Designing a nanobody against a mycobacterial CdiI domain protein

Our target is a CdiI immunity protein domain-containing protein from Mycobacteriaceae. The site we are looking at is a set of helices and their adjoining loops.

Here is the target: MTRADDFDNTSWKLRQFFGAYFHEDWSLDANDTEEVVEQYLAENRVSPEQAAKLAARIDQIIATHPESELKRVLFDTWGSYYAATAPETYATWLAEIAARFRQVT

And here is the starting nanobody: QVQLVESGGGLVQAEGSLRLSCLVSGDNFEGYRFGWYRQAPGKQREFVARIQGGPFEYYADSVRGRFTISKDNSKKTLYLQMGSLQPEDTAVYYCRLGLDSVYWGQGTQVTVSS

In silico complex, binder last:
């Protein structure tokens, strides 16, 4: 398995996270982003290694898109229905998720 | 009022296949968000698959390439096609529906023998 295979596999897993957990009716399942992330980690038995890879991929989304594009990118490419409202930005929302993933033990 | 009735579970040999069904009563079946979850003895319930409006399907890593979620709007039925089954797939499988609240079926047992 090469690094290109790891990258594609991580992107697939991240798409499952956003699409399955920040779906159109996500607020029926959780009250906030923290609850969504905890449900995902528990229901998918995410290892520290996998979580670190997911966090790194999120960092790449933040690094490659200006804030003005993030809503569209998250919806079109990643399947997320989350709506950030001021003072929260999509970048700060994503950074919080990545930070939580890096704390998986 | 919404009712979910699962069927199709049973005993199967490793590498075998099963198709689970979840018959849904209620209006607006096409607009609902559906998923399959499973729970093995002594473990937390885990995500298996989700289908939402349109063609979007999502899967747990553990079932990638082996399971397929689908729905038949005319029959108001959600399906989980399970292939290449392994003993670690043994669990009670639950149908889940998202609407004004979350609804669960009572579950169907799948047992995979080696």
């Amino acid at each position: 398995m090469t690094r290109a295979d790891d990258f594609d596999n991580t992107s697939w897993k991240l798409r499952q996270f956003f699409g399955a957990y920040f779906h159109e009716d996500w607020s029926l399942d959780a009250n906030d982003t923290e609850e969504v992330v905890e449900q995902y980690l528990a229901e998918n038995r995410v290892s520290p290694e996998q979580a670190a890879k997911l966090a790194a991929r999120i960092d790449q989304i933040i690094a490659t898109h200006p804030e003005s594009e993030l809503k569209r990118v998250l919806f079109d490419t990643w399947g997320s229905y989350y709506a950030a409202t001021a003072p929260e930005t999509y970048a700060t929302w994503l950074a919080e998720i990545a930070a939580r993933f890096r704390q998986v033990t | 009022q919404v009712q979910l009735v699962e069927s199709g579970g049973g005993l199967v040999q490793a590498e075998g296949s099963l198709r689970l069904s979840c018959l849904v009563s209620g209006d607006n079946f096409e607009g609902y968000r559906f998923g399959w979850y499973r729970q093995a003895p002594g473990k937390q319930r885990e995500f298996v698959a989700r289908i939402q409006g349109g063609p979007f399907e999502y899967y747990a890593d553990s079932v990638r390439g082996r399971f397929t979620i689908s729905k038949d709007n005319s029959k108001k039925t959600l399906y989980l096609q399970m292939g290449s089954l392994q003993p670690e797939d043994t669990a009670v499988y639950y149908c889940r529906l998202g609407l004004d609240s979350v609804y669960w079926g009572q579950g169907t047992q799948v047992t995979v023998s080696s």

Every structure and binding effect here comes from computation, and none has been measured. Residues are numbered sequentially along each chain, without an antibody scheme.

At the outset, the binder's CDR2 and nearby framework lie along the target helix bearing W12, Q16 and A20, while CDR1 and CDR3 face the target's acidic E24, D25 and D29. Each mutant edits the best binder so far, the incumbent, and is judged against it.

1. We begin with Y58V in CDR2, where tyrosine rests against target R15, Q16, G19 and A20. Predicted affinity falls, so the starting design stays. Valine keeps the other contacts but loses R15, which suggests that it is too short to cover this stretch of helix.

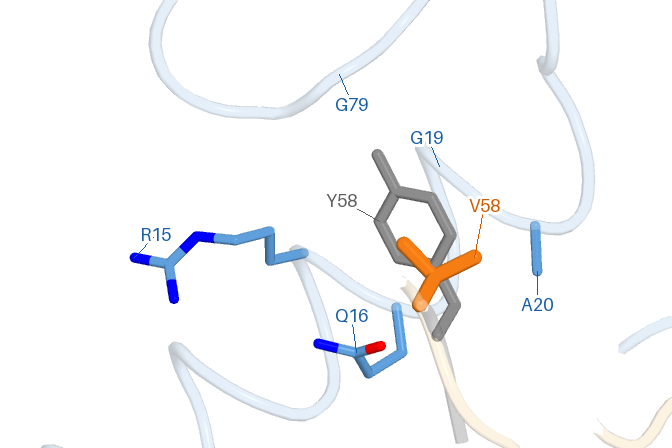
Y58V beside target R15, Q16, G19 and A20, with the old side chain gray, the new one orange and target residues blue. Only one of the repeated predictions is pictured each time, with dashes for its possible hydrogen bonds; the text goes by what most predictions agree on, which may be fewer bonds.

2. Next is G98T in CDR3, where glycine only grazes target L28. Predicted affinity rises, and this mutant becomes the incumbent. Threonine hydrogen-bonds to target D25 and nestles against D25 and L28. Its hydroxyl and methyl groups probably suit a spot where an acid sits beside a hydrophobic side chain.

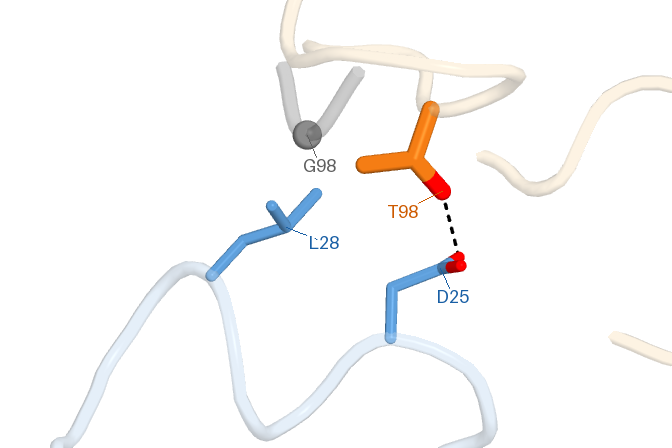
G98T with target D25 and L28.

3. In Q52D+Y58F+S101T, the glutamine skims target G19, H23, E24 and Y81, the tyrosine covers the helix, and the serine brushes target L28. The set is predicted to be harmful and is dropped. D52 only skims Y81, T101 still brushes L28, and F58 loses target R15. Thinner CDR2 contact may be responsible, but we cannot single out an edit.

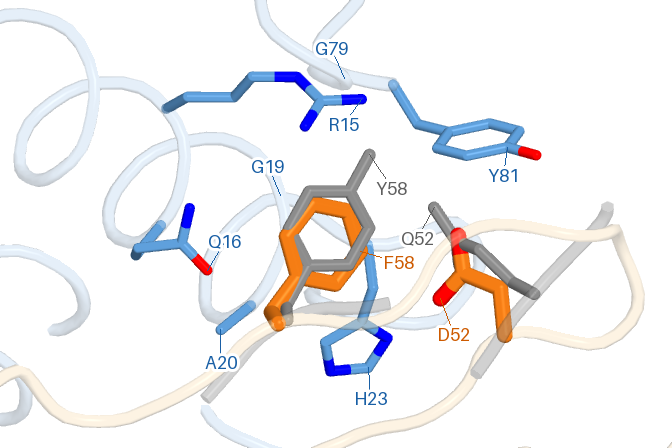
Y58F and Q52D with target R15, Q16, H23 and Y81.

4. Now take R33P+Y59L. R33 in CDR1 forms salt bridges with target E24 and D25, while Y59 leans on target W12 and hydrogen-bonds through its backbone to target Q16. Predicted affinity falls sharply. Leucine preserves the tyrosine's contacts, but proline merely meets target H23, and the binder's T98 loses D25. Proline may disturb the loop as well as removing its charge.

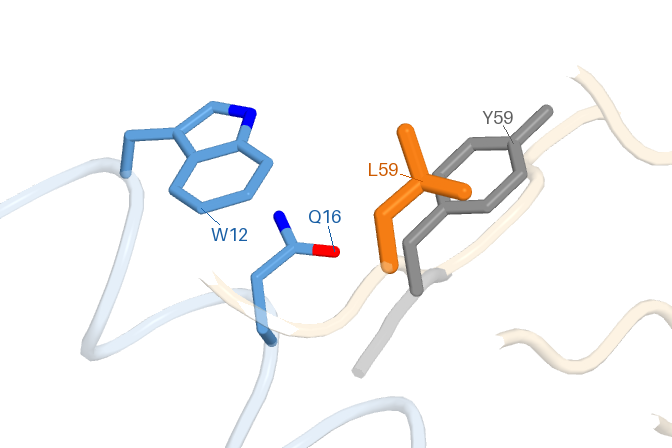
Y59L with target W12 and Q16.

5. R33A+Y58L changes the arginine paired with target E24 and D25, along with the tyrosine on the helix. This is predicted to be very harmful. No reliable bound arrangement emerges, so we can only infer that giving up the charge and the ring together is costly.

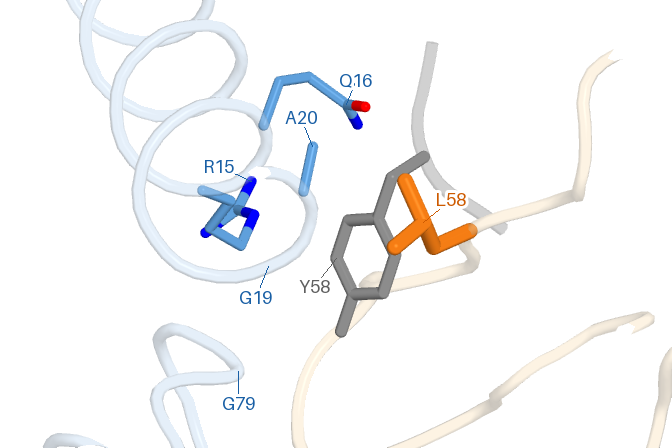
Y58L with target R15, Q16, G19 and A20.

6. Y58L+R96Y alters the same tyrosine and the CDR3 arginine that forms a salt bridge with target D29. Predicted affinity falls a long way. The binder's placement is again uncertain, leaving no contacts to interpret, although a neutral tyrosine could not replace that ion pair.

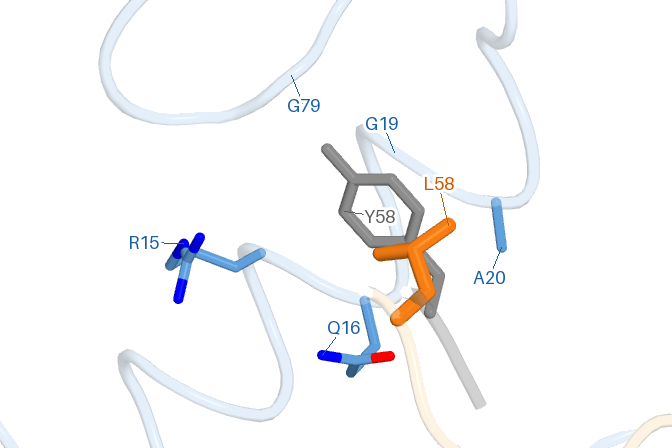
Y58L near target R15, Q16, G19, A20 and G79.

7. Consider Q52F+T98N. Q52 lightly touches the region around target H23, and T98 bonds to target D25 while resting on L28. The pair is predicted to be harmful. Phenylalanine finds no lasting partner, and asparagine stays against D25 without the hydrogen bond or the L28 contact. Losing threonine's fit is a plausible contributor.

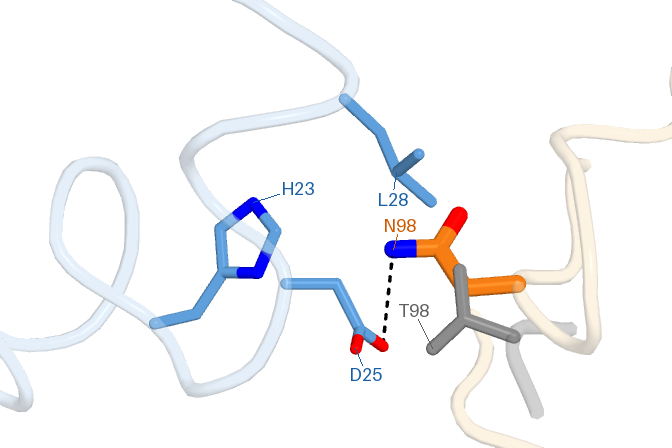
T98N with target H23, D25 and L28.

8. Q52H+V102W replaces that loosely engaged glutamine and a CDR3 valine lying against target L28. Predicted affinity falls. Histidine settles on target H23, and tryptophan keeps L28 while hydrogen-bonding to its backbone. However, the binder's T98 loses its bond to target D25, which may outweigh these gains.

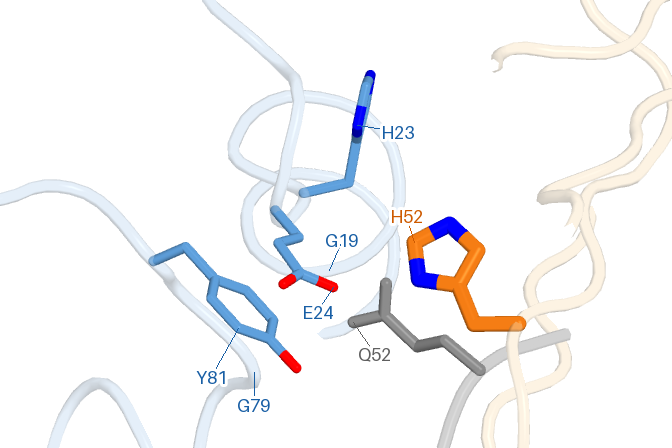
Q52H with target G19, H23, E24 and Y81.

9. With R50Y+Y58W, we edit an arginine that hydrogen-bonds to the target's A20 backbone and H23, plus the tyrosine on the helix. The combination is predicted to be harmful. Y50 bonds to H23 but only rests against A20, while W58 keeps the helix contacts. The missing backbone bond, and binder T98's separation from target D25, may cost more than new framework contacts repay.

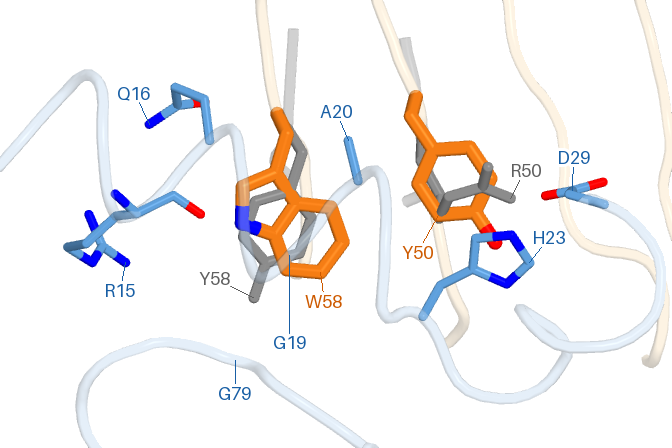
Y58W and R50Y with target R15, Q16, A20 and H23.

10. F56W+Y58F changes two CDR2 aromatics: F56 has no stable partner, and Y58 covers target R15, Q16, G19 and A20. Predicted affinity rises, and both edits join the incumbent. W56 reaches target F75 and G79, while F58 retains the helix contacts without a hydroxyl. The larger ring's reach is the likely benefit, though W56 is never introduced alone.

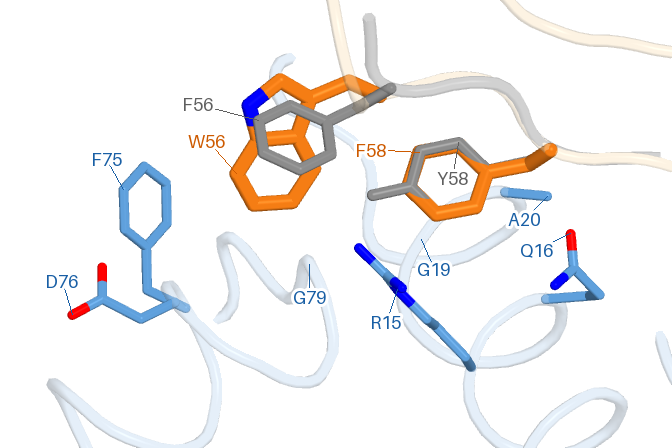
Y58F and F56W with target R15, Q16, A20, F75 and G79.

11. G53R+L99N replaces a CDR2 glycine with no regular target contact and a CDR3 leucine that grazes target D25. The pair is predicted to be helpful and is carried forward. R53 lies against target F75, while N99 only brushes target D25 and L28. The binder's Q52 now meets target H23 and bonds to the G19 and E24 backbones, so CDR2 may be better seated, even though binder R50 loses its H23 bond.

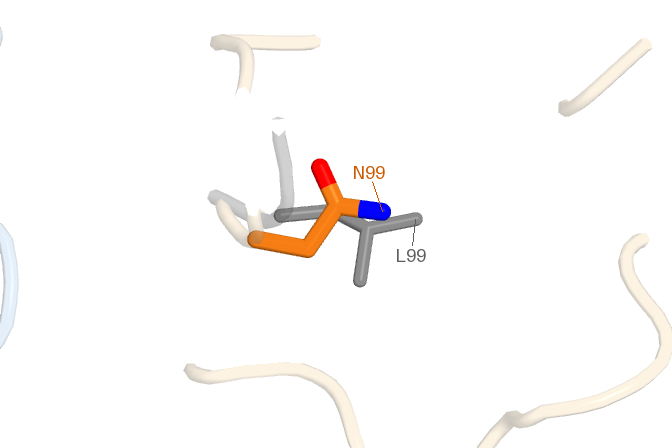
L99N, with no target residue near enough to draw.

12. In F58Y+R96W+V102P, the old residues touch the target's helix, D29 and L28, respectively. Predicted affinity falls steeply. Y58 misses target R15, and neither W96 nor P102 holds on to the target. Loss of CDR3's grip seems the likeliest cause, since tyrosine at 58 serves in earlier incumbents.

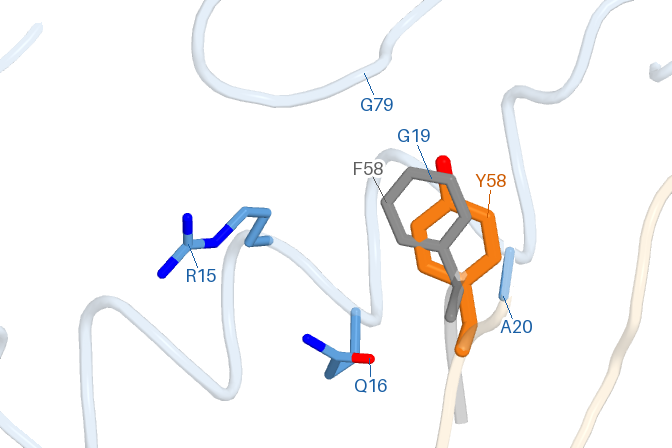
F58Y with target R15, Q16, G19 and A20.

13. R33I+R53S exchanges one arginine paired with target E24 and D25 and another resting on target F75. This mutant is predicted to be harmful. Isoleucine lies against target H23, E24 and D25 without salt bridges, and serine makes no lasting contact. Binder Q52 also loses its bond to E24, so the cost may be spread across both loops.

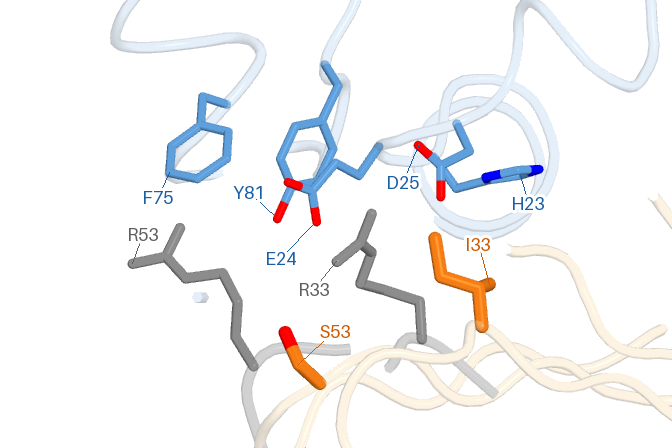
R33I and R53S with target H23, E24, D25 and F75.

14. Then comes R33V+R50E. R33 pairs with target E24 and D25, while R50 bonds to the target's A20 backbone and leans on H23. We see a large fall in predicted affinity. The complex has no dependable geometry, but a reasonable guess is that replacing positive charges with a neutral and a negative one suits this acidic surface poorly.

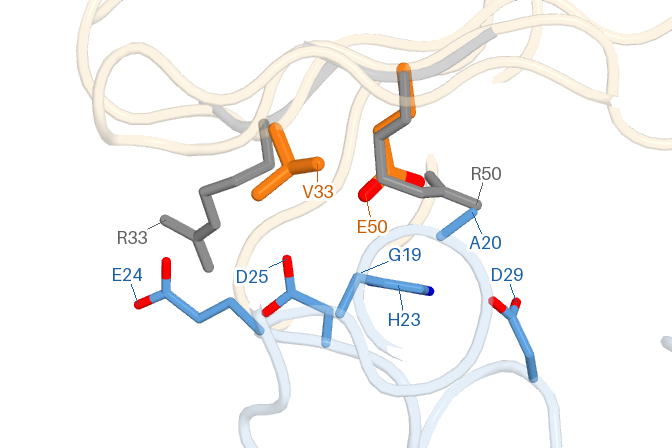
R50E and R33V laid onto the earlier design's pose, with target A20, H23, E24, D25 and D29.

15. For Y32S+R33G+Q52D, Y32 has no settled contact, R33 pairs with target E24 and D25, and Q52 meets target H23 and bonds to the G19 and E24 backbones. The set is predicted to be harmless, but brings no clear gain, and the incumbent stays. S32 remains unengaged, G33 scarcely reaches D25, and D52 sits near the like-charged E24. These contacts do not explain the result, though they show that the R33 salt bridges can be spared in this combination.

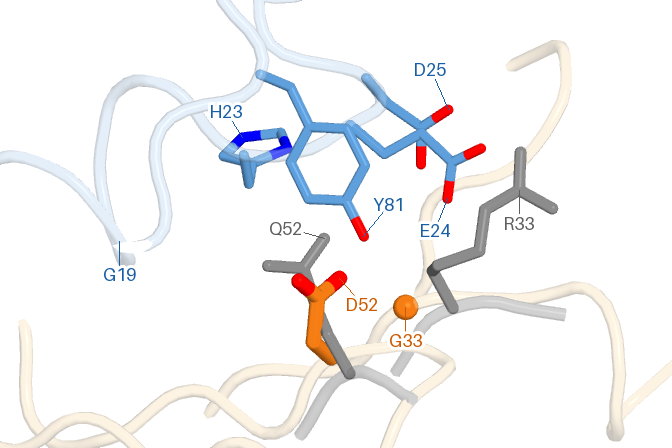
Q52D and R33G with target G19, H23, E24 and D25.

16. R53V+W56L edits the arginine on target F75 and the tryptophan on target F75 and G79. Predicted affinity falls heavily. Valine just grazes target E24, leucine just grazes target R15, and binder Q52 loses its backbone partners. The smaller side chains probably cannot span the gap to the F75 patch.

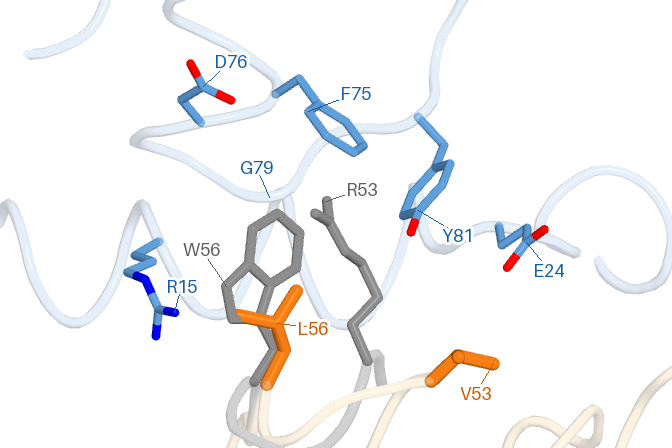
W56L and R53V with target R15, E24, F75 and G79.

17. R96A changes only the arginine paired with target D29. It is predicted to be very harmful. Alanine makes no stable contact, the binder shifts, and its R33 loses the salt bridge to target E24. Because the edit stands alone, it is our best evidence that R96 helps anchor the modelled complex.

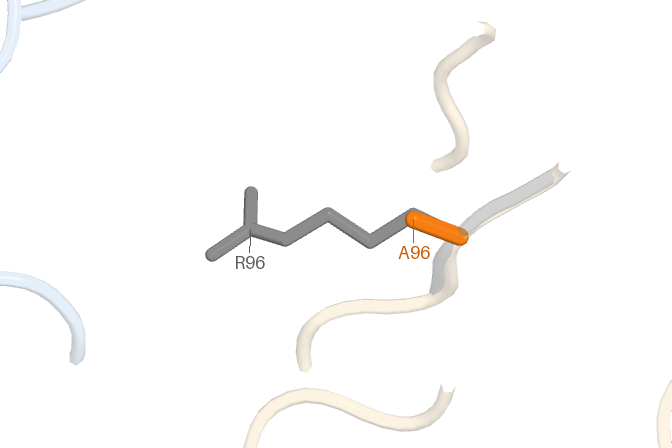
R96A, with the old binder laid onto the new pose and no target residue near enough to draw.

18. In Q52D+G54R+D100G, Q52 holds target G19, H23 and E24, G54 has no regular partner, and D100 brushes target L28. Predicted affinity rises, giving us a new incumbent. R54 hydrogen-bonds to the backbones of target F75 and G79 and lies against both, as well as Y81. D52 and G100 make only glancing contacts. Arginine's reach and hydrogen-bond donors probably repay the lost glutamine bonds, though removing D100's charge near an acidic surface may also help.

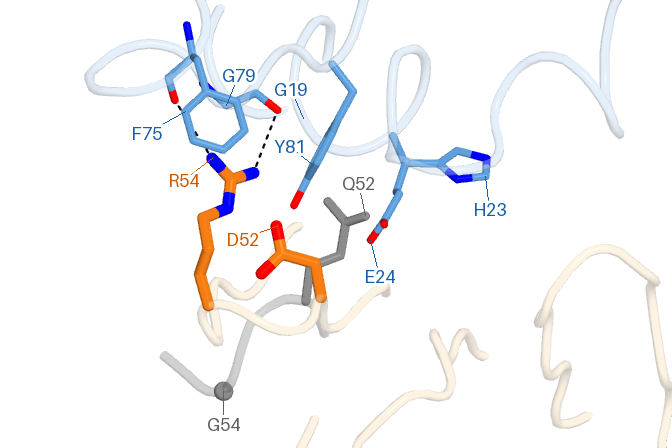
Q52D and G54R with target G19, E24, F75, G79 and Y81.

19. E57K reverses the charge of a CDR2 residue that skims target Q16. Predicted affinity is essentially unchanged, and we keep the incumbent. Lysine also only skims Q16, while binder R54 loses its packing against target G79. Position 57 seems too peripheral for its charge to matter much.

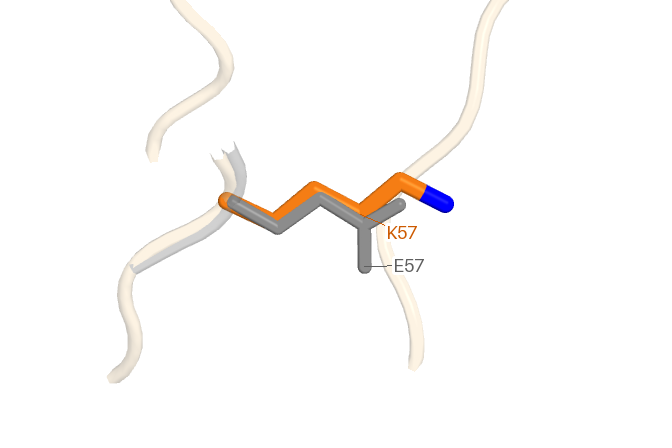
E57K, with no target residue close enough to show.

The best design is therefore mutant 18, which carries Q52D+G53R+G54R+F56W+Y58F+G98T+L99N+D100G. Its predicted affinity is far above that of the start, and its interface is modelled with confidence.

Here is its sequence: QVQLVESGGGLVQAEGSLRLSCLVSGDNFEGYRFGWYRQAPGKQREFVARIDRRPWEFYADSVRGRFTISKDNSKKTLYLQMGSLQPEDTAVYYCRLTNGSVYWGQGTQVTVSS

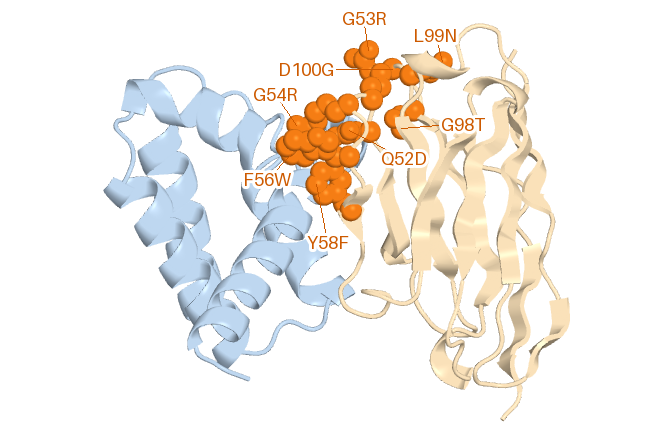
The whole final complex, with the target pale blue, the binder pale orange and side chains that differ from the start as orange spheres.

So what does this target want? On its acidic side, the predictions favor binder R96 against target D29, and a small hydrogen-bonding threonine at 98 against target D25 and L28. Single edits support both. The best design also keeps V102 on target L28, R50 on the target's A20 backbone, and R33 on target E24 and D25, although one combination does without R33.

Along the helix, the predictions favor an aromatic ring at binder position 58, with F47, Y59, D61 and R64 supplying the surrounding contacts. Toward the target's F75 to Y81 patch, they favor large CDR2 side chains: R54 bonds to backbone there, W56 ends up on target D76, T77 and G79, and neighbouring R53 ends up paired with target E24. Each arrives with other edits, so their individual shares are uncertain.

The predictions argue against replacing R96, shrinking 58 to an aliphatic residue, or shortening 53 and 56 together. They also disfavor pairing an acid at 50 with the loss of R33, and adding bulky residues whose new contacts come at the expense of the bond between binder T98 and target D25.